# Fitting a helical minibinder to RsfS

Target, the ribosomal silencing factor RsfS from Gammaproteobacteria: MQINYLKEIVIAALEEIKGQNIKILDVTNLTDIADYMIISSGTSHRQVRALANEIVEKCKAAGCPPISVEGEQHGEWVLVDIGAIITHIMLPEVRNFYCLEKLWDNSLLVEIENIS

Starting binder, 80 residues: MFERIAELAELIADNYGPYIEEEYGDEIEELASLLMEAVKDQSVPSSLRKRALAIIVRLHNGEEGLEEPLRELAEGFRAQ

The predicted pose of the binder on its target:
């Protein structure tokens, strides 16, 4: 199954460059823009860019070049769109500010919607 | 909501430059918040939701050259 293989490639890339707090969200029932959202942190702009670049290179080598890469030059938040998987690499403070996990975590989304 | 996204995107595009966050920071924050809601709204076409997500990331990073992408985003949401 290409999706599980691609997921393992992304995770391996993140682990190889020592990405922190790797979170894998199965979003197939929440949105149709991807099957998985993978979120990880880098401790510096340089590490964020290195993490993103490793993902891009491994996916290209596997025959699945990313559809797009956003934010690579700046390194605060890099989005790598691989089609079935969208990966977010973020500085910790950026990740905490946007809280992307809350957008696609059903239990947290229900609580947030009820607050207002 | 979609009209507000389009209005904000055009406003920011029309004024885009090195001082955009200083002059229009509140508007950028509002646009980013509305786009985050649009990304999870399944009534919005998937291609437009992906563009919205990319714009949020690019706005956060302070990328140059967002005028045309923002105008295209506005056109997309007005078509909804």
């Amino acid at each position: 199954m290409q999706i599980n293989y691609l997921k393992e490639i992304v995770i391996a890339a993140l682990e190889e460059i020592k990405g922190q707090n790797i979170k894998i969200l199965d979003v197939t029932n929440l949105t149709d823009i991807a099957d998985y959202m993978i979120i990880s942190s880098g401790t510096s702009h340089r590490q964020v860019r290195a993490l993103a670049n490793e993902i891009v290179e491994k996916c290209k080598a596997a025959g699945c070049p990313p559809i797009s890469v956003e934010g690579e030059q700046h390194g605060e938040w890099v989005l790598v769109d691989i089609g079935a998987i969208i990966t977010h690499i973020m500085l910790p403070e950026v990740r905490n500010f946007y809280c992307l996990e809350k957008l696609w975590d059903n239990s947290l989304l229900v609580e947030i919607e009820n607050i207002s | 909501m979609f009209e507000r996204i389009a209005e904000l995107a055009e406003l920011i595009a029309d004024n885009y430059g090195p001082y955009i966050e200083e002059e229009y920071g509140d508007e950028i924050e509002e646009l980013a918040s509305l786009l985050m809601e649009a990304v999870k709204d399944q009534s919005v076409p998937s291609s437009l939701r992906k563009r919205a997500l990319a714009i949020i990331v690019r706005l956060h990073n302070g990328e140059e050259g967002l005028e045309e992408p923002l105008r295209e985003l506005a056109e997309g949401f007005r078509a909804q």

The site on RsfS centred on strands carrying E70, W77, L79, D81 and H88. It was bordered by a loop containing L30 to I33, a loop containing G71 to E76, and a helical patch including Y98, L103 and W104. The starting binder laid its helix 3 across the strands, with R49 and K50 near the first loop and H60, N61 and the adjoining loop residue E63 near the second. Binder helix 2 rested on the helical patch.

Every structure and outcome described here came from computer prediction, and none from an assay. Each mutant was made from the best design so far, called the running best, and compared with it. All changes were to the binder.

## Helix 3 and the target's strands

Mutant 1 changed V to W at position 57 and N to H at position 61. Predicted binding was far weaker. Binder V57 had nestled against target E70, W77 and L79, while N61 had touched target H74 and hydrogen bonded to the backbone of W77. The mutant could not be placed reliably, so its contacts were unknown. A bulky indole may have crowded the space that valine filled, although this pair alone could not show which change was responsible.

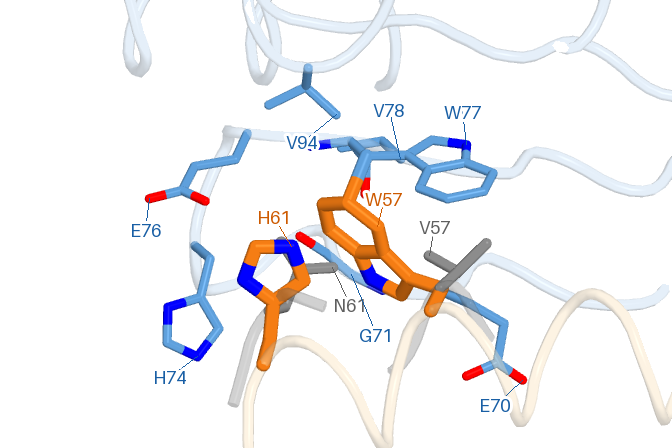
V to W at 57 and N to H at 61 near target E70, H74 and W77, with old side chains in gray, new ones in orange and target residues in blue. Throughout, dashed lines are the polar contacts of just the one model drawn; the text follows the consensus of the predictions, so the two can differ.

Mutant 2 changed K to H at position 50 and H to E at position 60. The pair was predicted to impair binding severely, and no dependable binding mode emerged. Binder K50 had lain against target I33 and formed a salt bridge with D81, a role that the shorter, mostly neutral histidine would fill poorly. Binder H60 had hydrogen bonded to target E76 and Y98 while contacting W77, V94 and Y98. Glutamate there would remove a ring from aromatic surroundings and bring negative charge near E76. Either change could have done the damage.

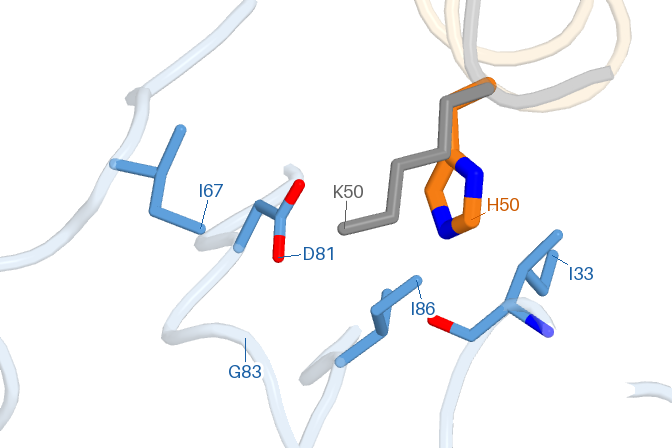
K to H at 50, with the mutant laid onto the earlier design's pose, near target I33, D81 and I86.

In mutant 3, V became R at position 57 and E became Q at position 63. Predicted affinity fell sharply. Binder E63 had touched target H74 and hydrogen bonded to the backbone of G71, but also lay near the like charge of E70. Glutamine might have eased that repulsion, and arginine might have paired with E70, yet the model found no convincing arrangement. A long, charged side chain plausibly fitted badly into valine's place against target W77 and L79.

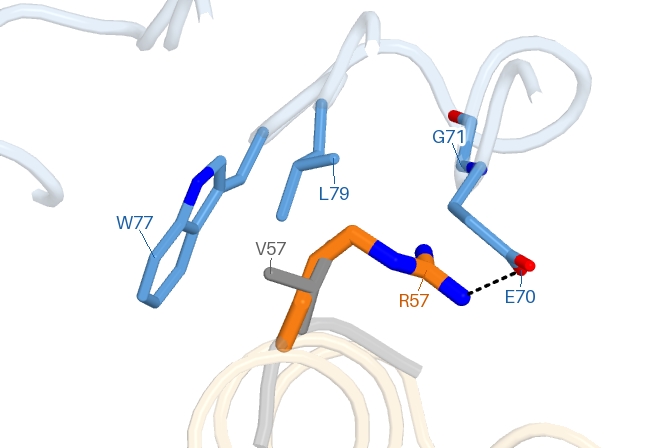
V to R at 57 beside target E70, W77 and L79.

Mutant 4 carried L to E at position 53 and V to I at position 57. It was expected to be a weaker binder. Binder I57 kept valine's contacts with target E70, W77 and L79. At 53, leucine had rested on target L79 and H88, whereas glutamate stayed against L79 and hydrogen bonded to H88. Binder R58 also lost its salt bridge to target E70. The cost of stripping water from a carboxylate beside a hydrophobic residue may have outweighed the new bond, though isoleucine's extra bulk could have contributed.

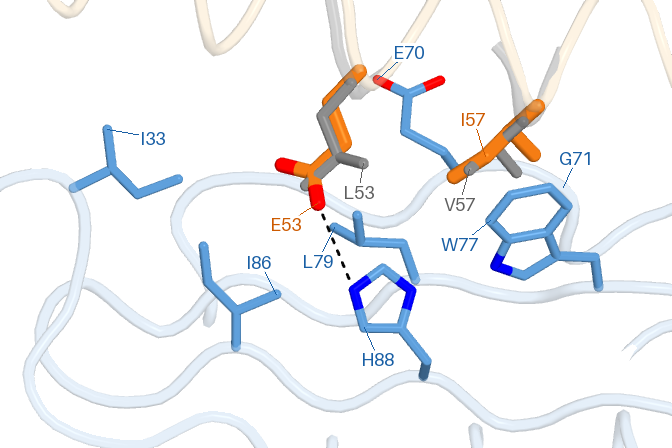
L to E at 53 and V to I at 57 near target W77, L79, I86 and H88.

## Helix 3 and the flanking loops

Mutant 5 changed N to M at position 61 and E to S at position 63, and predicted binding was weaker. Binder M61 lay against target G71 and H74 but lacked asparagine's hydrogen bond to the W77 backbone. The short S63 made no lasting contact, giving up glutamate's interactions with target G71 and H74. The salt bridge from binder R58 to target E70 disappeared as well. Nonpolar contact apparently did not repay the lost polar interactions.

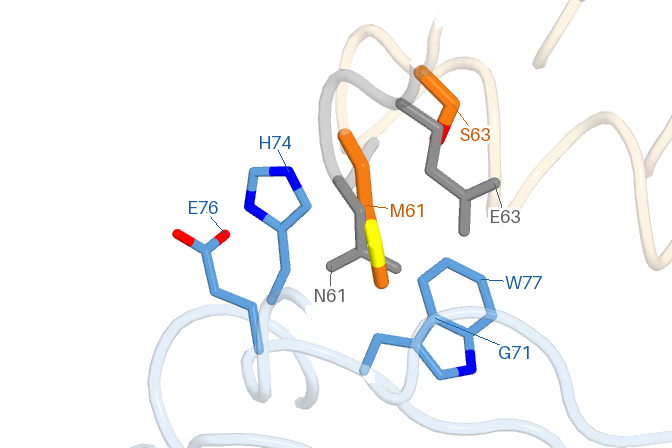
N to M at 61 and E to S at 63 beside target G71, H74, E76 and W77.

Mutant 6 had a single change, V to M at position 57. Predicted affinity dropped steeply, and the binder's position on the target became uncertain. Methionine is hydrophobic like valine, but longer and unbranched at its base. Hydrophobicity alone was therefore not enough: the space against target E70, W77 and L79 seemed to require a compact shape. That reading also fitted the tryptophan and arginine mutants.

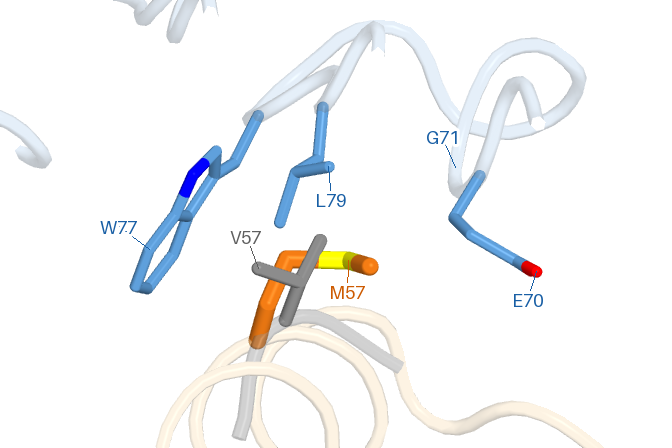
V to M at 57 among target E70, G71, W77 and L79.

Mutant 7 combined R to D at position 49 with V to P at position 57. These changes were predicted to impair binding, and the modelled complex was too uncertain to read. Binder R49 had hydrogen bonded to target T31, formed a salt bridge with D32 and leaned on I33. Aspartate would set a negative charge opposite D32. Proline, though compact, lacks the backbone NH that a helix needs and could have distorted helix 3. The two effects were not separated.

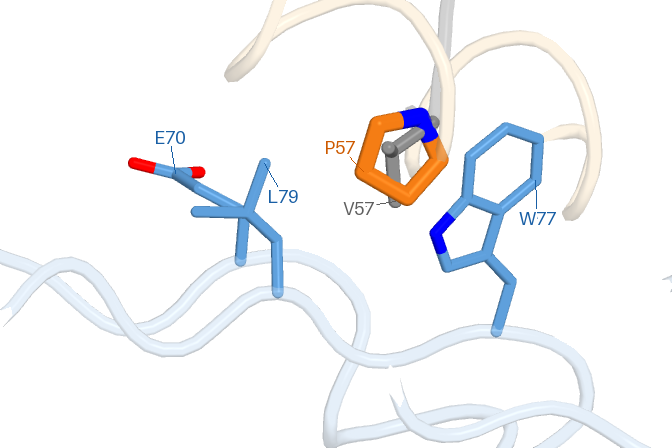
V to P at 57 near target E70, W77 and L79.

Mutant 8 changed only N to L at position 61. Predicted affinity fell. Leucine spread across target G71, H74 and E76, but its side chain could not hydrogen bond to the W77 backbone. Binder V57 also lost touch with target E70, and binder E63 lost its bond to target G71. Together with the methionine mutant, this suggested that position 61 needed a polar group able to engage the target's backbone.

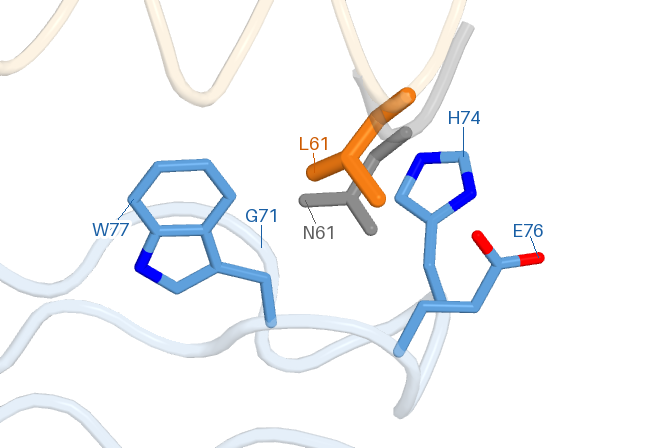
N to L at 61 beside target G71, H74, E76 and W77.

Mutant 9 changed A to Y at position 54 and N to H at position 61. Predicted binding was stronger, and this became the running best. Binder A54 had reached only target E70, whereas tyrosine covered S68, E70, L79 and D81 and hydrogen bonded to D81. Binder H61 contacted target G71, H74, E76 and W77, keeping the bond to the W77 backbone and adding one to that of E76. Both rings thus combined broad contact with hydrogen bonding, and neither could be credited alone.

Elsewhere, binder K40 reached target W104 and binder L53 reached target I86, while the R58 salt bridge and the E63 backbone bond were lost. Since histidine at 61 was acceptable here, tryptophan at 57 became the likelier cause of the result in mutant 1.

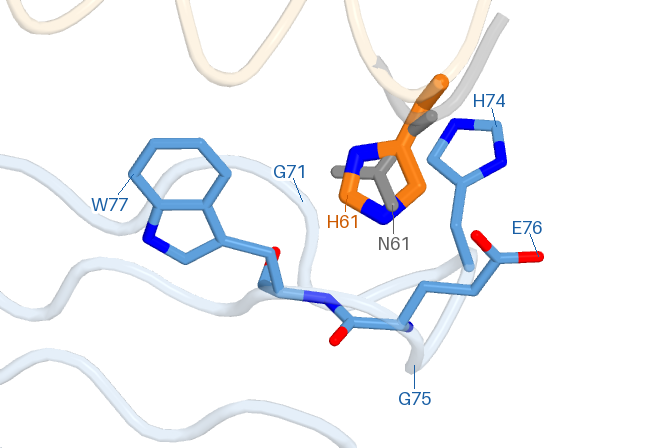
N to H at 61 alongside target G71, H74, E76 and W77.

In mutant 10, R became K at position 58 and E became D at position 63. The design was expected to be a weaker binder than the running best. Binder R58 had only grazed target E70, and lysine formed a salt bridge with it. However, the shorter D63 scarcely reached target H74, on which glutamate had rested, and binder H61 lost its bond to the target E76 backbone. A looser hold on this loop may have outweighed the new charge pair.

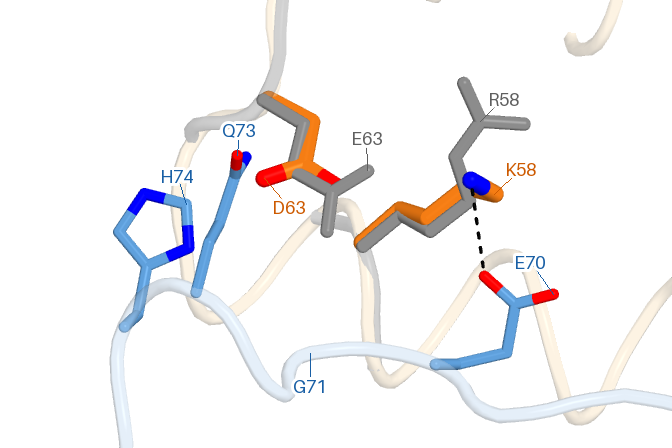
R to K at 58 and E to D at 63 near target E70, G71 and H74.

## Helix 2 and the edges of the interface

Mutant 11 changed P to V at position 69, in binder helix 4. Predicted binding was essentially unchanged, and the change was not kept. Neither residue made sustained contact with the target, which probably explained the indifference. Binder K40 lost contact with target W104 at no evident cost.

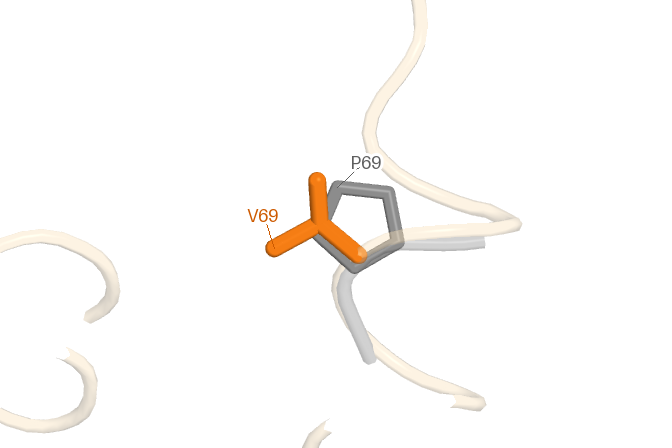
P to V at 69, with no target residue close enough to be drawn.

Mutant 12 changed M to I at position 36, in helix 2. Predicted affinity stayed about level, so the running best was retained. Methionine had stretched across target Y98, L100 and L103, while isoleucine touched only L103. The extra reach apparently contributed little.

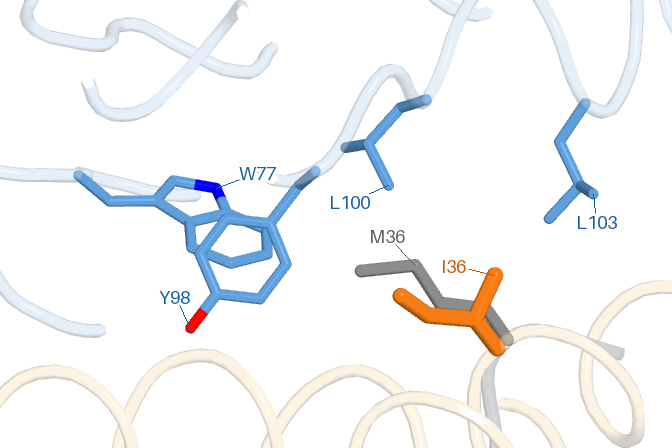
M to I at 36 near target Y98, L100 and L103.

Mutant 13 paired A to K at position 32 with the same M to I at position 36. This combination was predicted to improve binding, and both changes were carried forward. Binder A32 had barely reached target Y98, but the longer lysine hydrogen bonded to it. Binder I36 now lay against target Y98 as well as L103. Because isoleucine alone had been neutral, the gain probably came from lysine, either directly or in cooperation with I36.

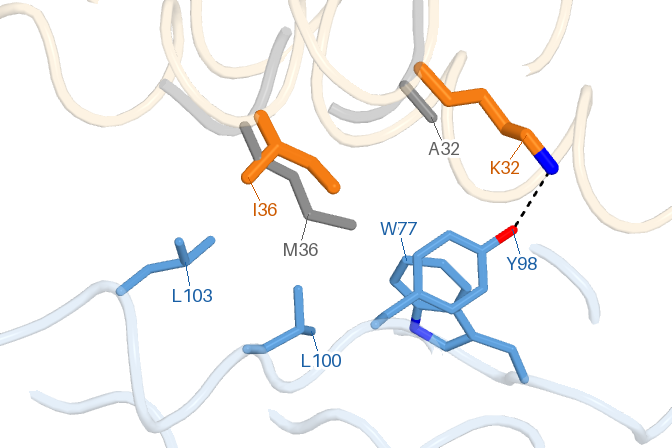
A to K at 32 and M to I at 36 beside target W77, Y98, L100 and L103.

Mutant 14 changed E to N at position 63. Predicted binding weakened. Glutamate had rested against target H74, whereas asparagine hydrogen bonded to it, and binder R58 regained its salt bridge with target E70. These contacts did not explain the outcome, and they showed that added polar bonds need not mean a better design.

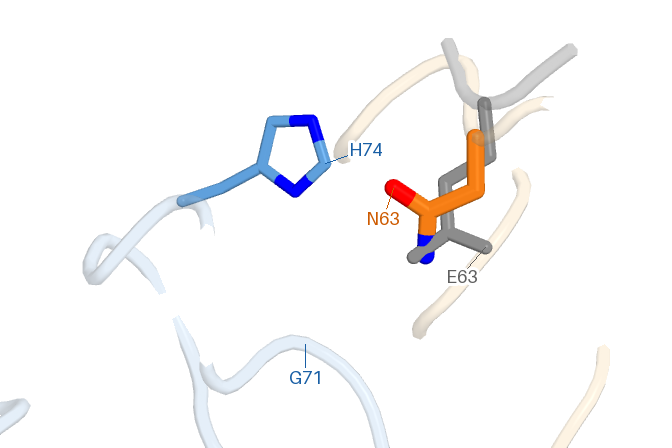
E to N at 63 next to target G71 and H74.

Mutant 15 changed Q to E at position 42, in the loop after helix 2. Predicted affinity rose, making this the running best. Glutamine had hydrogen bonded to the backbone of target L30, while glutamate only brushed L30 and T31. The contacts offered no explanation for the gain. An effect of the added charge on the binder's own loop was possible but unproven.

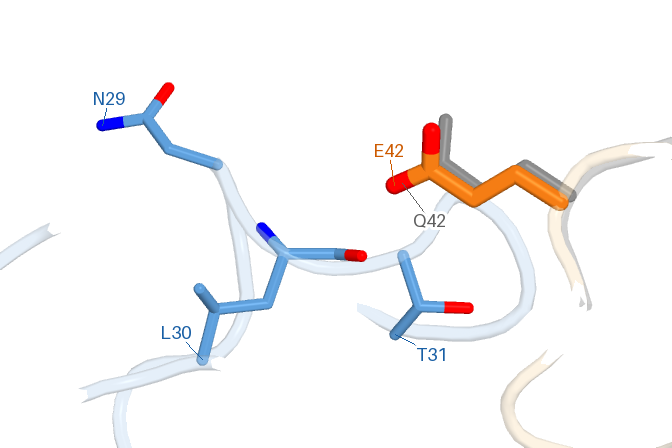
Q to E at 42 near target N29, L30 and T31.

Mutant 16 changed Y to A at position 54 and H to N at position 61, restoring the starting residues. The reversal was predicted to impair binding and was not kept. Binder A54 touched only target E70, losing tyrosine's wider coverage and its bond to D81. Binder N61 retained only the contact with target H74 and the bond to the W77 backbone. Binder R58 again touched target E70, and E63 again bonded to target G71, but these evidently did not compensate. The result supported the tyrosine and histidine as a pair without dividing the credit.

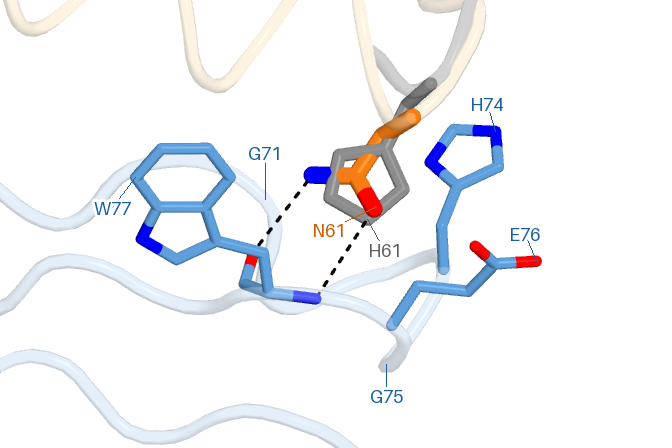
H to N at 61 alongside target G71, H74, E76 and W77.

## What RsfS wants from a binder

The best design overall was mutant 15: MFERIAELAELIADNYGPYIEEEYGDEIEELKSLLIEAVKDESVPSSLRKRALYIIVRLHHGEEGLEEPLRELAEGFRAQ

It differed from the start by A to K at 32, M to I at 36, Q to E at 42, A to Y at 54 and N to H at 61. Its interface was modelled with confidence, and its predicted binding was far stronger than that of the starting binder.

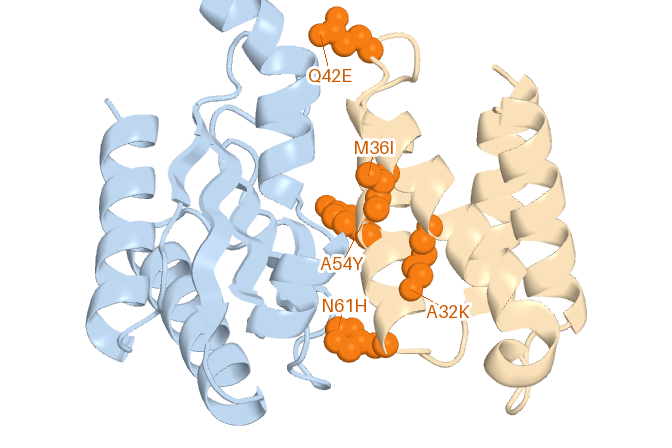
The whole final complex, with the target in pale blue, the binder in pale orange and the side chains that differ from the start as orange spheres.

The predictions favored a helix 3 with nonpolar residues against the target's strands: L53 on target L79, I86 and H88, I56 on target W77, and above all the compact V57 on target W77 and L79. Around this core they favored rings that could also hydrogen bond, with Y54 reaching target D81 and H61 engaging the backbone of target E76 and W77. They also supported keeping H60 between target E76 and Y98, and the positive R49 and K50 opposite target D32 and D81, although these were changed only in double mutants.

At the edges, the predictions favored K32 reaching target Y98, alongside a hydrophobic residue at 36 on target L103. Glutamate was preferred at binder positions 42 and 63, for reasons the contacts left unclear. The predictions argued against long or bulky side chains at 57 and nonpolar ones at 61. Less directly, they argued against proline within helix 3 and negative charge at 49, 53 or 60. A salt bridge from position 58 to target E70 appeared dispensable.